The target is a metallophosphoesterase family protein from Sphingomonas.

Target sequence: MTVLFTADTHFGDHRTINIQKRPFDSVAAMDAVLIKRWNAVVGPGDIVWHLGDVARRAADVPALLARLHGTKHLLRGNTDPDATADAPGWASVASYAEIDLAGHRLIMCHYPFRSWNGQHRRALNLHGHSHGRLKPVLRQYDVGVDARGFTPVTLEQIIAA

Starting binder sequence: NIEDLEEWLIKALFEAIKELINHLGLKPPFPKPPKNKEDLEEVFKILKKEGIEVKFAMFKNEDGEPILIVILAYEDEAYAVRIPPKDLR

Predicted complex (target, then binder):
Amino acid sequence: MTVLFTADTHFGDHRTINIQKRPFDSVAAMDAVLIKRWNAVVGPGDIVWHLGDVARRAADVPALLARLHGTKHLLRGNTDPDATADAPGWASVASYAEIDLAGHRLIMCHYPFRSWNGQHRRALNLHGHSHGRLKPVLRQYDVGVDARGFTPVTLEQIIAA
Amino acid sequence: NIEDLEEWLIKALFEAIKELINHLGLKPPFPKPPKNKEDLEEVFKILKKEGIEVKFAMFKNEDGEPILIVILAYEDEAYAVRIPPKDLR
């Protein structure tokens, strides 16, 4: 069982190709790569925390979740309406989470925090939203696809970068 | 998550919101402190008009006690305040 993190997939959202300069010729090509890379690293028994901004169309989310491997937890982003959050296929839905993993305390939200619980005790802040553009801050990590090669990542990969 | 809130919790939530707004450097356009659920909902409407999204989350602390988290998101940043179980009474 492996725990992985991702955010800002924006499935079906061709605007992110232009705005975020994602290297895909079409939204269909982008979605295919996102699914392929997800399933290449995520097995059926693995856990994925998606830190928000899942897809352009909430109606597509149930089918997307069925195609993606693993047990999936959502932390809602600013473009995740109730219909996305209520879709079948999420093991949990929230706006914030704290977990312990591999000896680290993880403070997780779609947004980067200016300061976070346990920061002075070396707790890590995992976030999305910034699309790889936020200036580096110690122990704060953008796990969004734009920062992580369009692939879910492990905590080890996050802290090694 | 704020349904059936007691007066002391409404006060604690409003103080947390004021602290977070102050960290954002914003001038809050509140006419007066909320006294009830309806007043607090009006505060949330005012915040939303200013581009401030209010979110709530709960998690359990190390002792298994529920803690309420109030999150304000504004532009590219967010701020959170914990309301520990003692303040939920």
């Amino acid at each position: 069982m492996t725990v992985l993190f991702t955010a800002d997939t924006h499935f079906g959202d061709h605007r992110t190709i232009n705005i975020q300069k994602r290297p895909f010729d079409s939204v269909a090509a982008m979605d295919a790569v996102l699914i392929k890379r997800w399933n290449a690293v995520v097995g059926p028994g693995d856990i994925v925390w998606h830190l928000g901004d899942v897809a352009r169309r909430a109606a597509d989310v149930p089918a997307l979740l069925a195609r993606l491997h693993g047990t999936k937890h959502l932390l809602r982003g600013n473009t995740d309406p109730d219909a996305t959050a209520d879709a079948p296929g999420w093991a949990s839905v929230a706006s914030y989470a704290e977990i312990d993993l591999a000896g680290h305390r993880l403070i997780m939200c779609h947004y980067p925090f200016r300061s976070w619980n346990g920061q002075h005790r070396r707790a890590l802040n995992l976030h999305g939203h910034s699309h790889g553009r936020l200036k580096p801050v110690l122990r704060q990590y953008d796990v969004g696809v734009d920062a992580r090669g369009f692939t879910p990542v492990t905590l080890e990969q996050i802290i090694a970068a | 998550n704020i349904e059936d809130l007691e007066e002391w919790l409404i006060k604690a939530l409003f103080e947390a919101i004021k602290e977070l707004i102050n960290h954002l450097g914003l001038k809050p356009p509140f006419p007066k402190p909320p006294k009830n659920k309806e007043d607090l909902e009006e505060v949330f409407k005012i915040l939303k008009k200013e581009g401030i999204e209010v979110k709530f989350a709960m998690f359990k602390n190390e002792d298994g006690e529920p803690i309420l988290i109030v999150i304000l998101a504004y532009e590219d940043e967010a701020y959170a305040v914990r309301i520990p179980p003692k303040d939920l009474r």

All structures and binding outcomes described here are computed predictions, not measurements.

The first mutant combines H23D, D76N, A78L and Y79H. In the starting binder, Ala78 on the third strand packs against target Tyr111 and Phe113 and hydrogen-bonds through its backbone to Pro112. Binder His23, Asp76 and Tyr79 only graze the target, at Arg114, Pro112 and His129, and Phe113, respectively. The combination seems to hurt predicted binding badly, and the mutant cannot be placed reliably on the target. Leucine may be too bulky where the backbones meet, although any of the mutations could contribute. The starting design remains the template, the best design so far and the basis for further mutations.

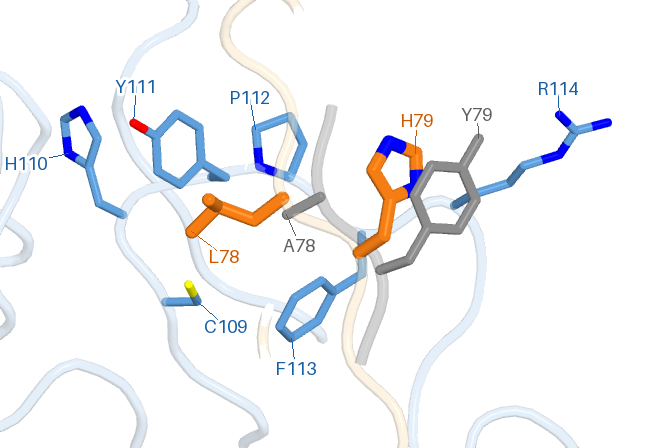
A78L and Y79H, laid onto the earlier pose near target Tyr111, Pro112, Phe113 and Arg114, with old side chains gray, new ones orange and target residues blue. Throughout, dashed lines are the polar contacts of just the one model drawn; the text goes by what most predictions agree on, which may be fewer bonds.

E53Q removes the charge from a glutamate on the binder's first strand that lightly touches target Tyr111. The computed binding call is essentially no change, and the template stays. Gln53 brushes target Asn78 and Tyr111, which suggests that the charge matters little at such a marginal contact.

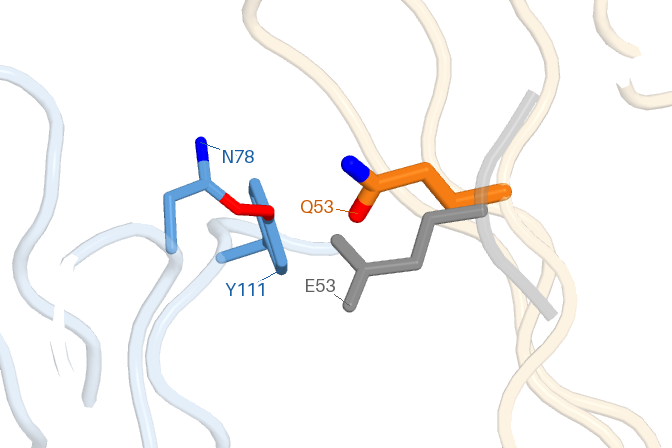
E53Q beside target Asn78 and Tyr111.

E77I replaces a glutamate on the third strand that makes only slight contact with target Pro112 and Arg114. The E77I form is predicted to perform far better than the template and takes its place. Ile77 packs against Arg114, whose long aliphatic stem can accommodate a hydrophobic neighbor. Binder Asp76 now packs against and hydrogen-bonds to target His129, and binder Arg82 gains a salt bridge to target Glu98. Isoleucine is branched at its beta carbon and favors strand conformations, so it may steady the whole strand.

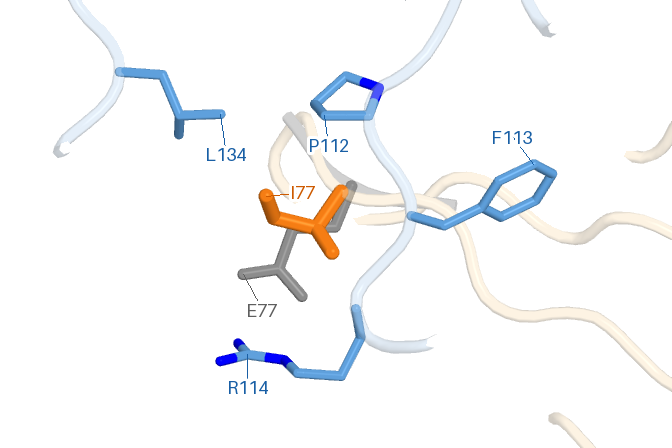
E77I with target Pro112, Phe113, Arg114 and Leu134.

F59N alters a phenylalanine on the first strand that lies against target Tyr96 and Glu98. In silico, affinity declines relative to the template, which is retained. Asn59 only skims target Tyr96, Ala97 and Glu98, although binder Ala57 settles against Tyr96. A small polar amide probably cannot replace the broad surface of the aromatic ring.

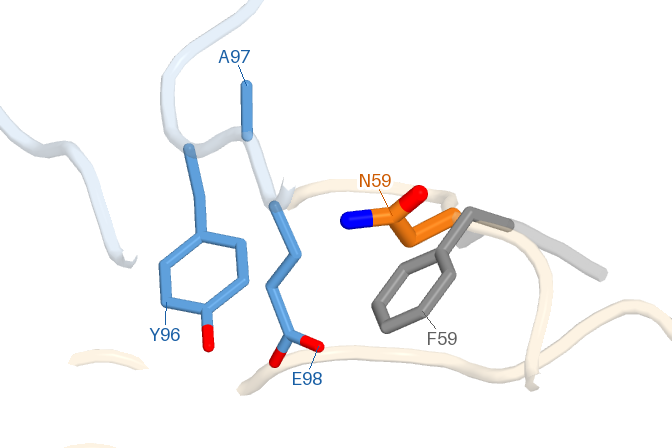
F59N near target Tyr96, Ala97 and Glu98.

The next mutant carries K55N, A57N, A78L and A80L. Binder Lys55 rests on target Ser95, while Ala57 and Ala80 graze target Tyr96 and Phe113, respectively. Binder Ala78 packs against target Tyr111 and Phe113 and pairs its backbone with Pro112 and Arg114. Following these mutations, predicted binding is sharply reduced, and they are discarded. No dependable pose emerges. Crowding by the leucines is plausible, particularly as A78L also appeared in the earlier mutant that could not be placed, but the asparagines may share the blame.

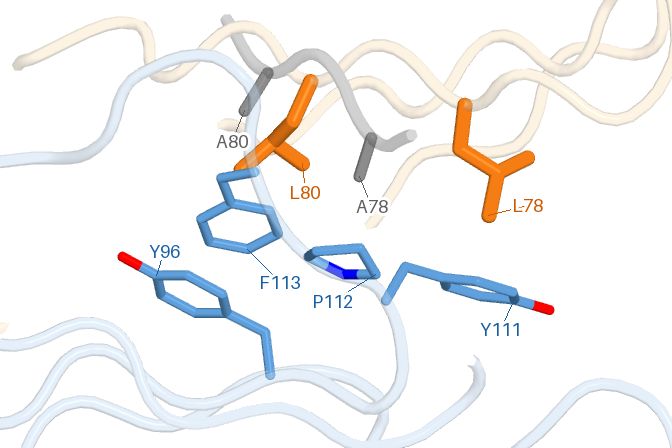
A78L and A80L with target Tyr96, Tyr111, Pro112 and Phe113.

A78G and Y79M change adjacent residues on the third strand, the alanine that meets target Tyr111 and Phe113 and a tyrosine that lies along target Arg114. The pair seems to hurt modelled binding and is not kept. Gly78 preserves the backbone hydrogen bonds but loses the alanine's packing, Met79 still contacts Arg114, and binder Ile71 gains contact with target Ser95. The cost could come from the missing methyl group, the missing ring or a more flexible strand.

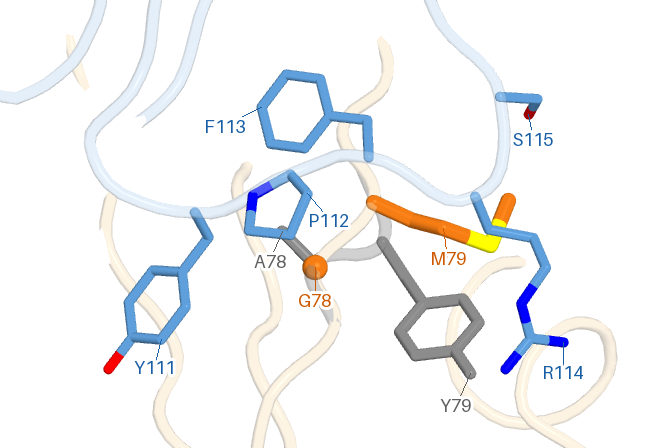
A78G and Y79M along target Tyr111 to Ser115.

A57L, paired with A78G, enlarges the alanine at the edge of target Tyr96 while trimming the one next to target Tyr111 and Phe113. The predicted binding call is a large loss, so the template stands. The binder shifts, with Leu57 packing on target Ser95 and Ile71 moving from target Tyr96 to Tyr111. Gly78 loses its backbone pairing, and binder Asp76 lets go of target His129. Since glycine kept that pairing in the previous mutant, the leucine may be what pushes the binder out of position.

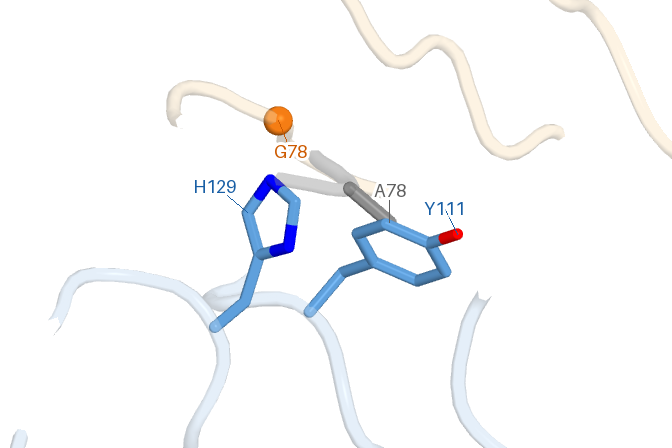
A78G near target Tyr111 and His129, with the old binder laid onto the new pose.

K55L and E62R replace the lysine resting on target Ser95 and a loop glutamate with no lasting target contact. This form is predicted to perform better than the template and succeeds it. Leu55 packs against target Tyr111 as well as Ser95, while Arg62 forms a salt bridge with target Asp100, despite lying near the like charge of target Arg105. Either the added hydrophobic contact or the new ion pair could account for the gain.

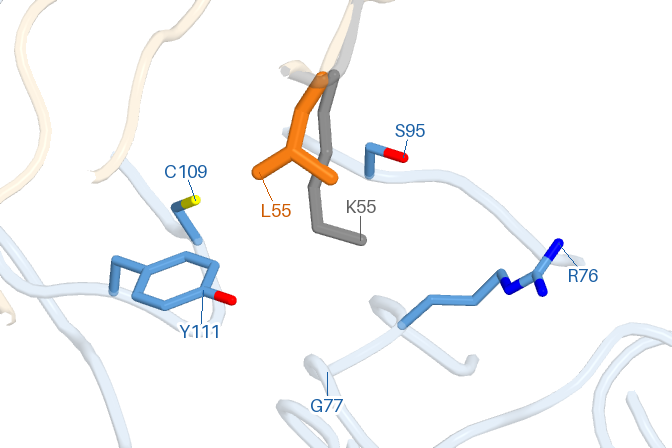
K55L among target Arg76, Ser95, Cys109 and Tyr111.

R62E reverses the charge facing target Asp100, and the accompanying A73S adds a hydroxyl to a second-strand alanine that packs against target Tyr111. In silico, affinity falls far below that of the template, which is kept. Glu62 makes no persistent contact, whereas Ser73 remains against Tyr111. Losing the salt bridge may matter, but earlier templates managed with glutamate here, so a polar group pressed against the ring is also suspect.

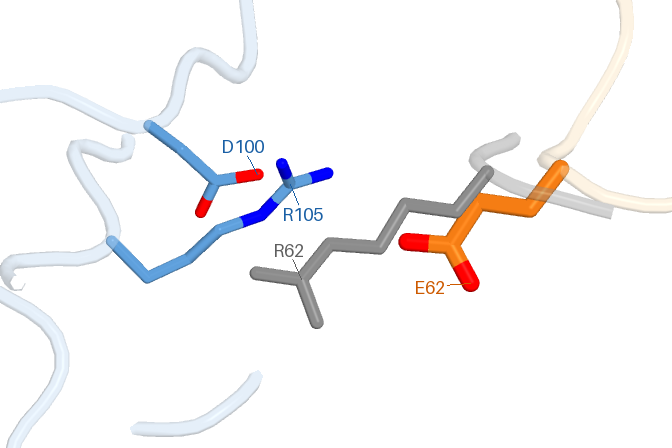
R62E with target Asp100 and Arg105.

W8M, R62K, I69T and D76G come together in the following mutant. Binder Trp8, in the first helix, has no regular target contact, while Arg62 pairs with target Asp100, Ile69 packs on target Tyr96, and Asp76 hydrogen-bonds to target His129. With these mutations, predicted binding is greatly reduced, and none is adopted. Met8 stays clear of the target, Lys62 fails to keep the salt bridge, and Gly76 only brushes target Tyr111, Pro112 and His129. Thr69 still meets Tyr96, joined by binder Ala57. The lost polar contacts are a likely cause, though removing tryptophan could also weaken the fold.

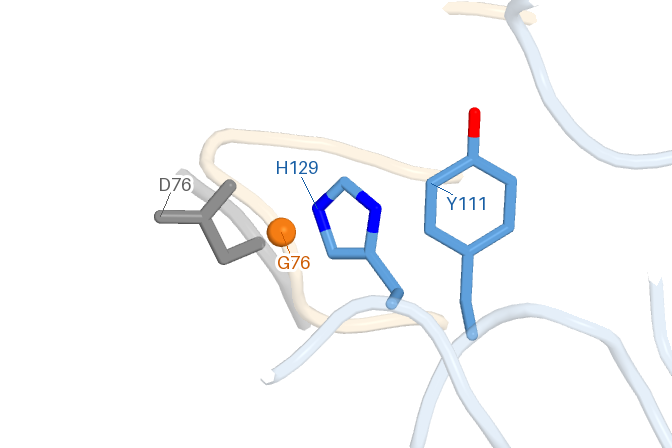
D76G near target Tyr111 and His129.

Another mutant combines E53S, A57Q, I69F and R82S. Binder Glu53 and Ala57 lightly touch target Tyr111 and Tyr96, respectively, Ile69 packs on Tyr96, and Arg82 pairs with target Glu98 while resting on Asn117. The set seems to hurt predicted binding severely, leaving the template unchanged. Ser53 packs on target Asn78, Gln57 contacts target Ala94 and hydrogen-bonds to the Ser95 backbone, and Phe69 stays on Tyr96. Ser82 loses contact altogether. The new interactions apparently fail to offset the lost salt bridge or possible crowding around Tyr96.

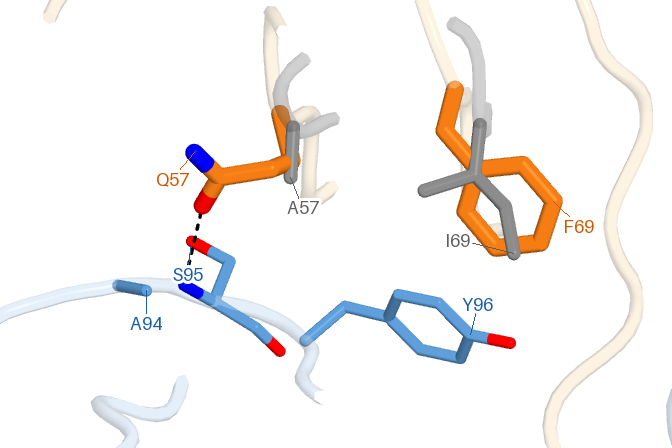
A57Q and I69F with target Ala94, Ser95 and Tyr96.

I77L and Y79W replace the binder residues that pack against target Arg114. The computed binding call is a loss, and the pair is set aside. Trp79 stays on Arg114, but Leu77 packs on target Pro112 instead. Binder Asp76 loses target His129, which forms a hydrogen bond involving the backbone at binder Glu75. This rearrangement suggests that side-chain shape matters here beyond hydrophobicity, though the mutations cannot be separated.

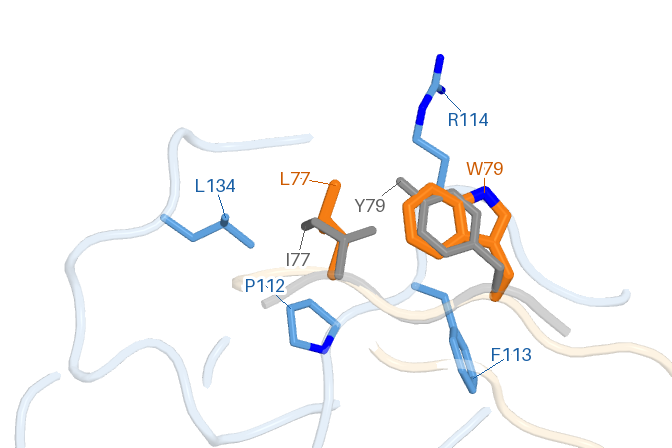
I77L and Y79W with target Pro112, Phe113, Arg114 and Leu134.

F59D puts an acid in place of the ring that covers target Tyr96 and Glu98. This form is predicted to perform far worse than the template and is dropped. Asp59 sits close to the like charge of Glu98. Binder Ala57 gains packing on Tyr96, but Leu55 leaves target Ser95 and Arg62 loses its salt bridge. Repulsion on top of lost packing would explain why aspartate appears more costly than asparagine.

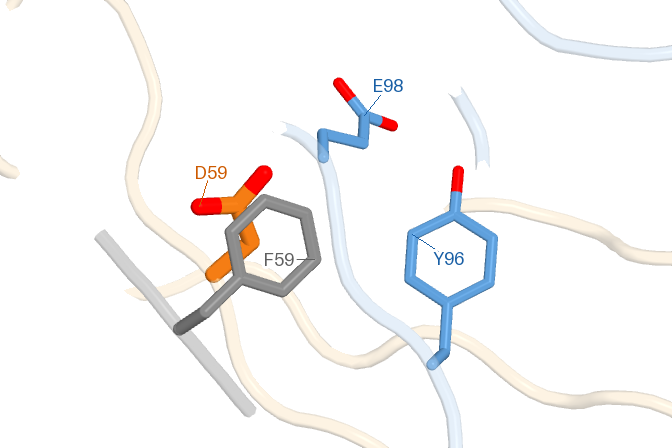
F59D beside target Tyr96 and Glu98.

I69F, now on its own, enlarges the second-strand isoleucine that packs on target Tyr96. In silico, affinity declines, and the template is retained. Phe69 still contacts Tyr96, as Ala57 now does, but binder Arg82 loses target Glu98 and Asn117, and Leu55 loses target Ser95. The larger ring probably fits at its neighbors' expense.

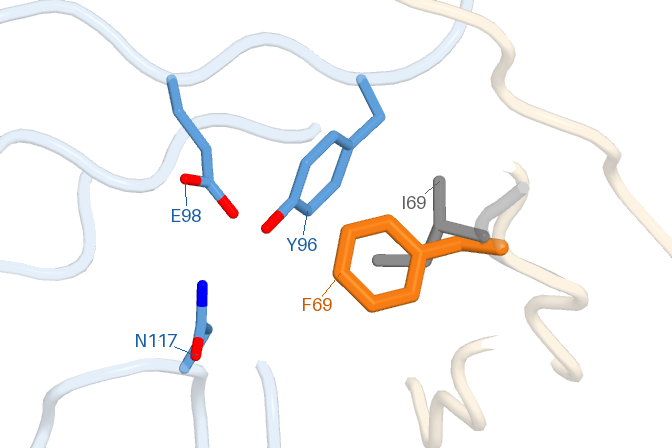
I69F with target Tyr96, Glu98 and Asn117.

I46R, I69V, A78G and A80P are then introduced together. Binder Ile46, in the second helix, has no sustained target contact, Ile69 lies on target Tyr96, and Ala78 and Ala80 both pack against target Phe113. Following these mutations, predicted binding is enhanced, and the mutant becomes the template. Arg46 stays off the interface, Val69 keeps Tyr96, and binder Ala57 packs there too. Gly78 retains its backbone bonds to target Pro112 and Arg114, while Pro80 packs on Phe113. Proline may stiffen the strand and make up for glycine's missing methyl, which would explain why A78G fares better in this company, but no mutation can be credited alone.

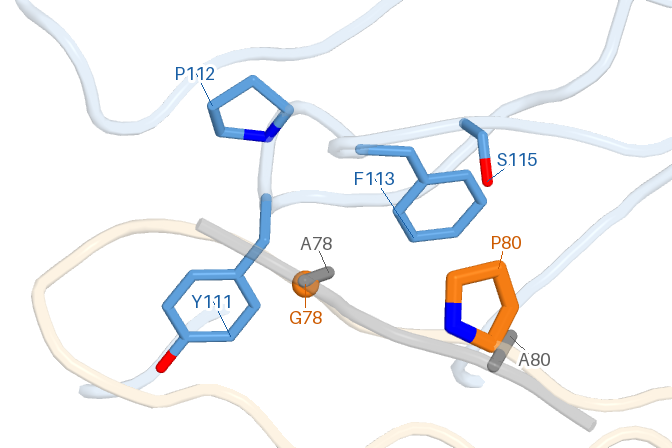
A78G and A80P with target Tyr111, Pro112, Phe113 and Ser115.

The next mutant carries N1Q, F59R, D76L and P80D. Binder Asn1 has no stable target contact, whereas Phe59 covers target Tyr96 and Glu98, Asp76 bonds to target His129, and Pro80 lies on target Phe113. These changes seem to hurt predicted binding greatly and are not kept. The mutant has no reliable pose, so the cause is uncertain, but it removes a hydrogen-bonding side chain and places charges against aromatic surfaces.

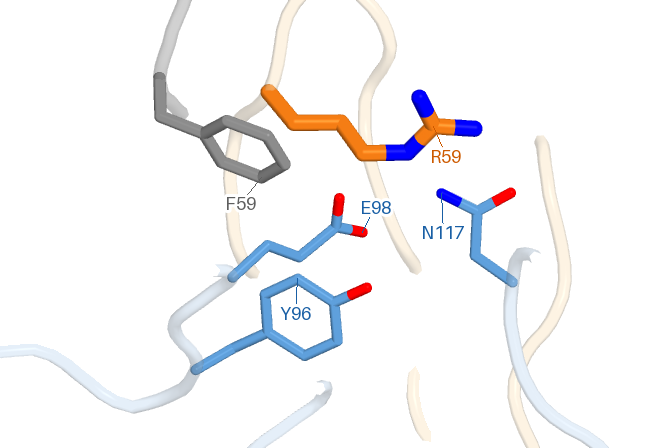
F59R near target Tyr96, Glu98 and Asn117.

The best design overall carries I46R, K55L, E62R, I69V, E77I, A78G and A80P. It has a confidently modelled interface and is predicted to bind far better than the starting design.

Final binder sequence: NIEDLEEWLIKALFEAIKELINHLGLKPPFPKPPKNKEDLEEVFKRLKKEGIEVLFAMFKNRDGEPILVVILAYEDIGYPVRIPPKDLR

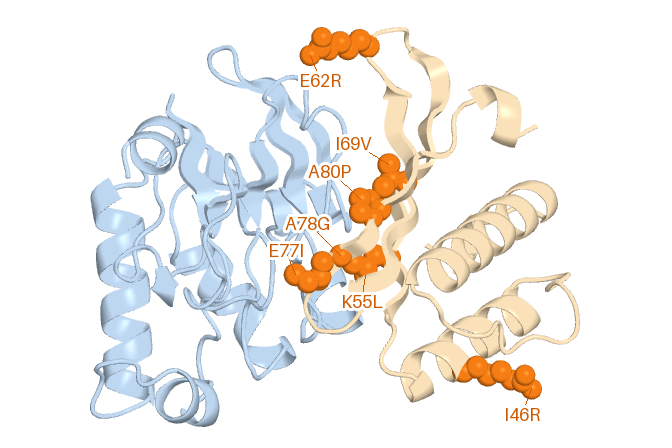
The final complex, with the target pale blue, the binder pale orange and side chains that differ from the start as orange spheres.

The predictions favor a binder sheet that covers the target's Tyr96, Tyr111 and Phe113 with closely fitted nonpolar side chains. Around Tyr96, this means phenylalanine at binder position 59, alanine at 57 and aliphatic residues at 69 and 71, while Leu55 and Ala73 meet Tyr111. The third strand pairs with the backbone of target Pro112 and Arg114 through a very small residue at 78, with glycine favored only in the mutant that also brought Pro80 against Phe113. Binder Ile77, the clearest single gain, packs on Arg114 together with Tyr79.

The favored polar contacts join binder Asp76 to target His129 and binder Arg82 to target Glu98. Binder Glu53 hydrogen-bonds to Tyr111 in the final model, although its charge seemed dispensable earlier. The salt bridge from binder Arg62 is less certain, as it is not among the final contacts. The predictions argue against asparagine or aspartate at 59 and phenylalanine at 69 and, on the weaker evidence of combined mutations, against bulk at 57 or 78 and removal of Asp76 or Arg82.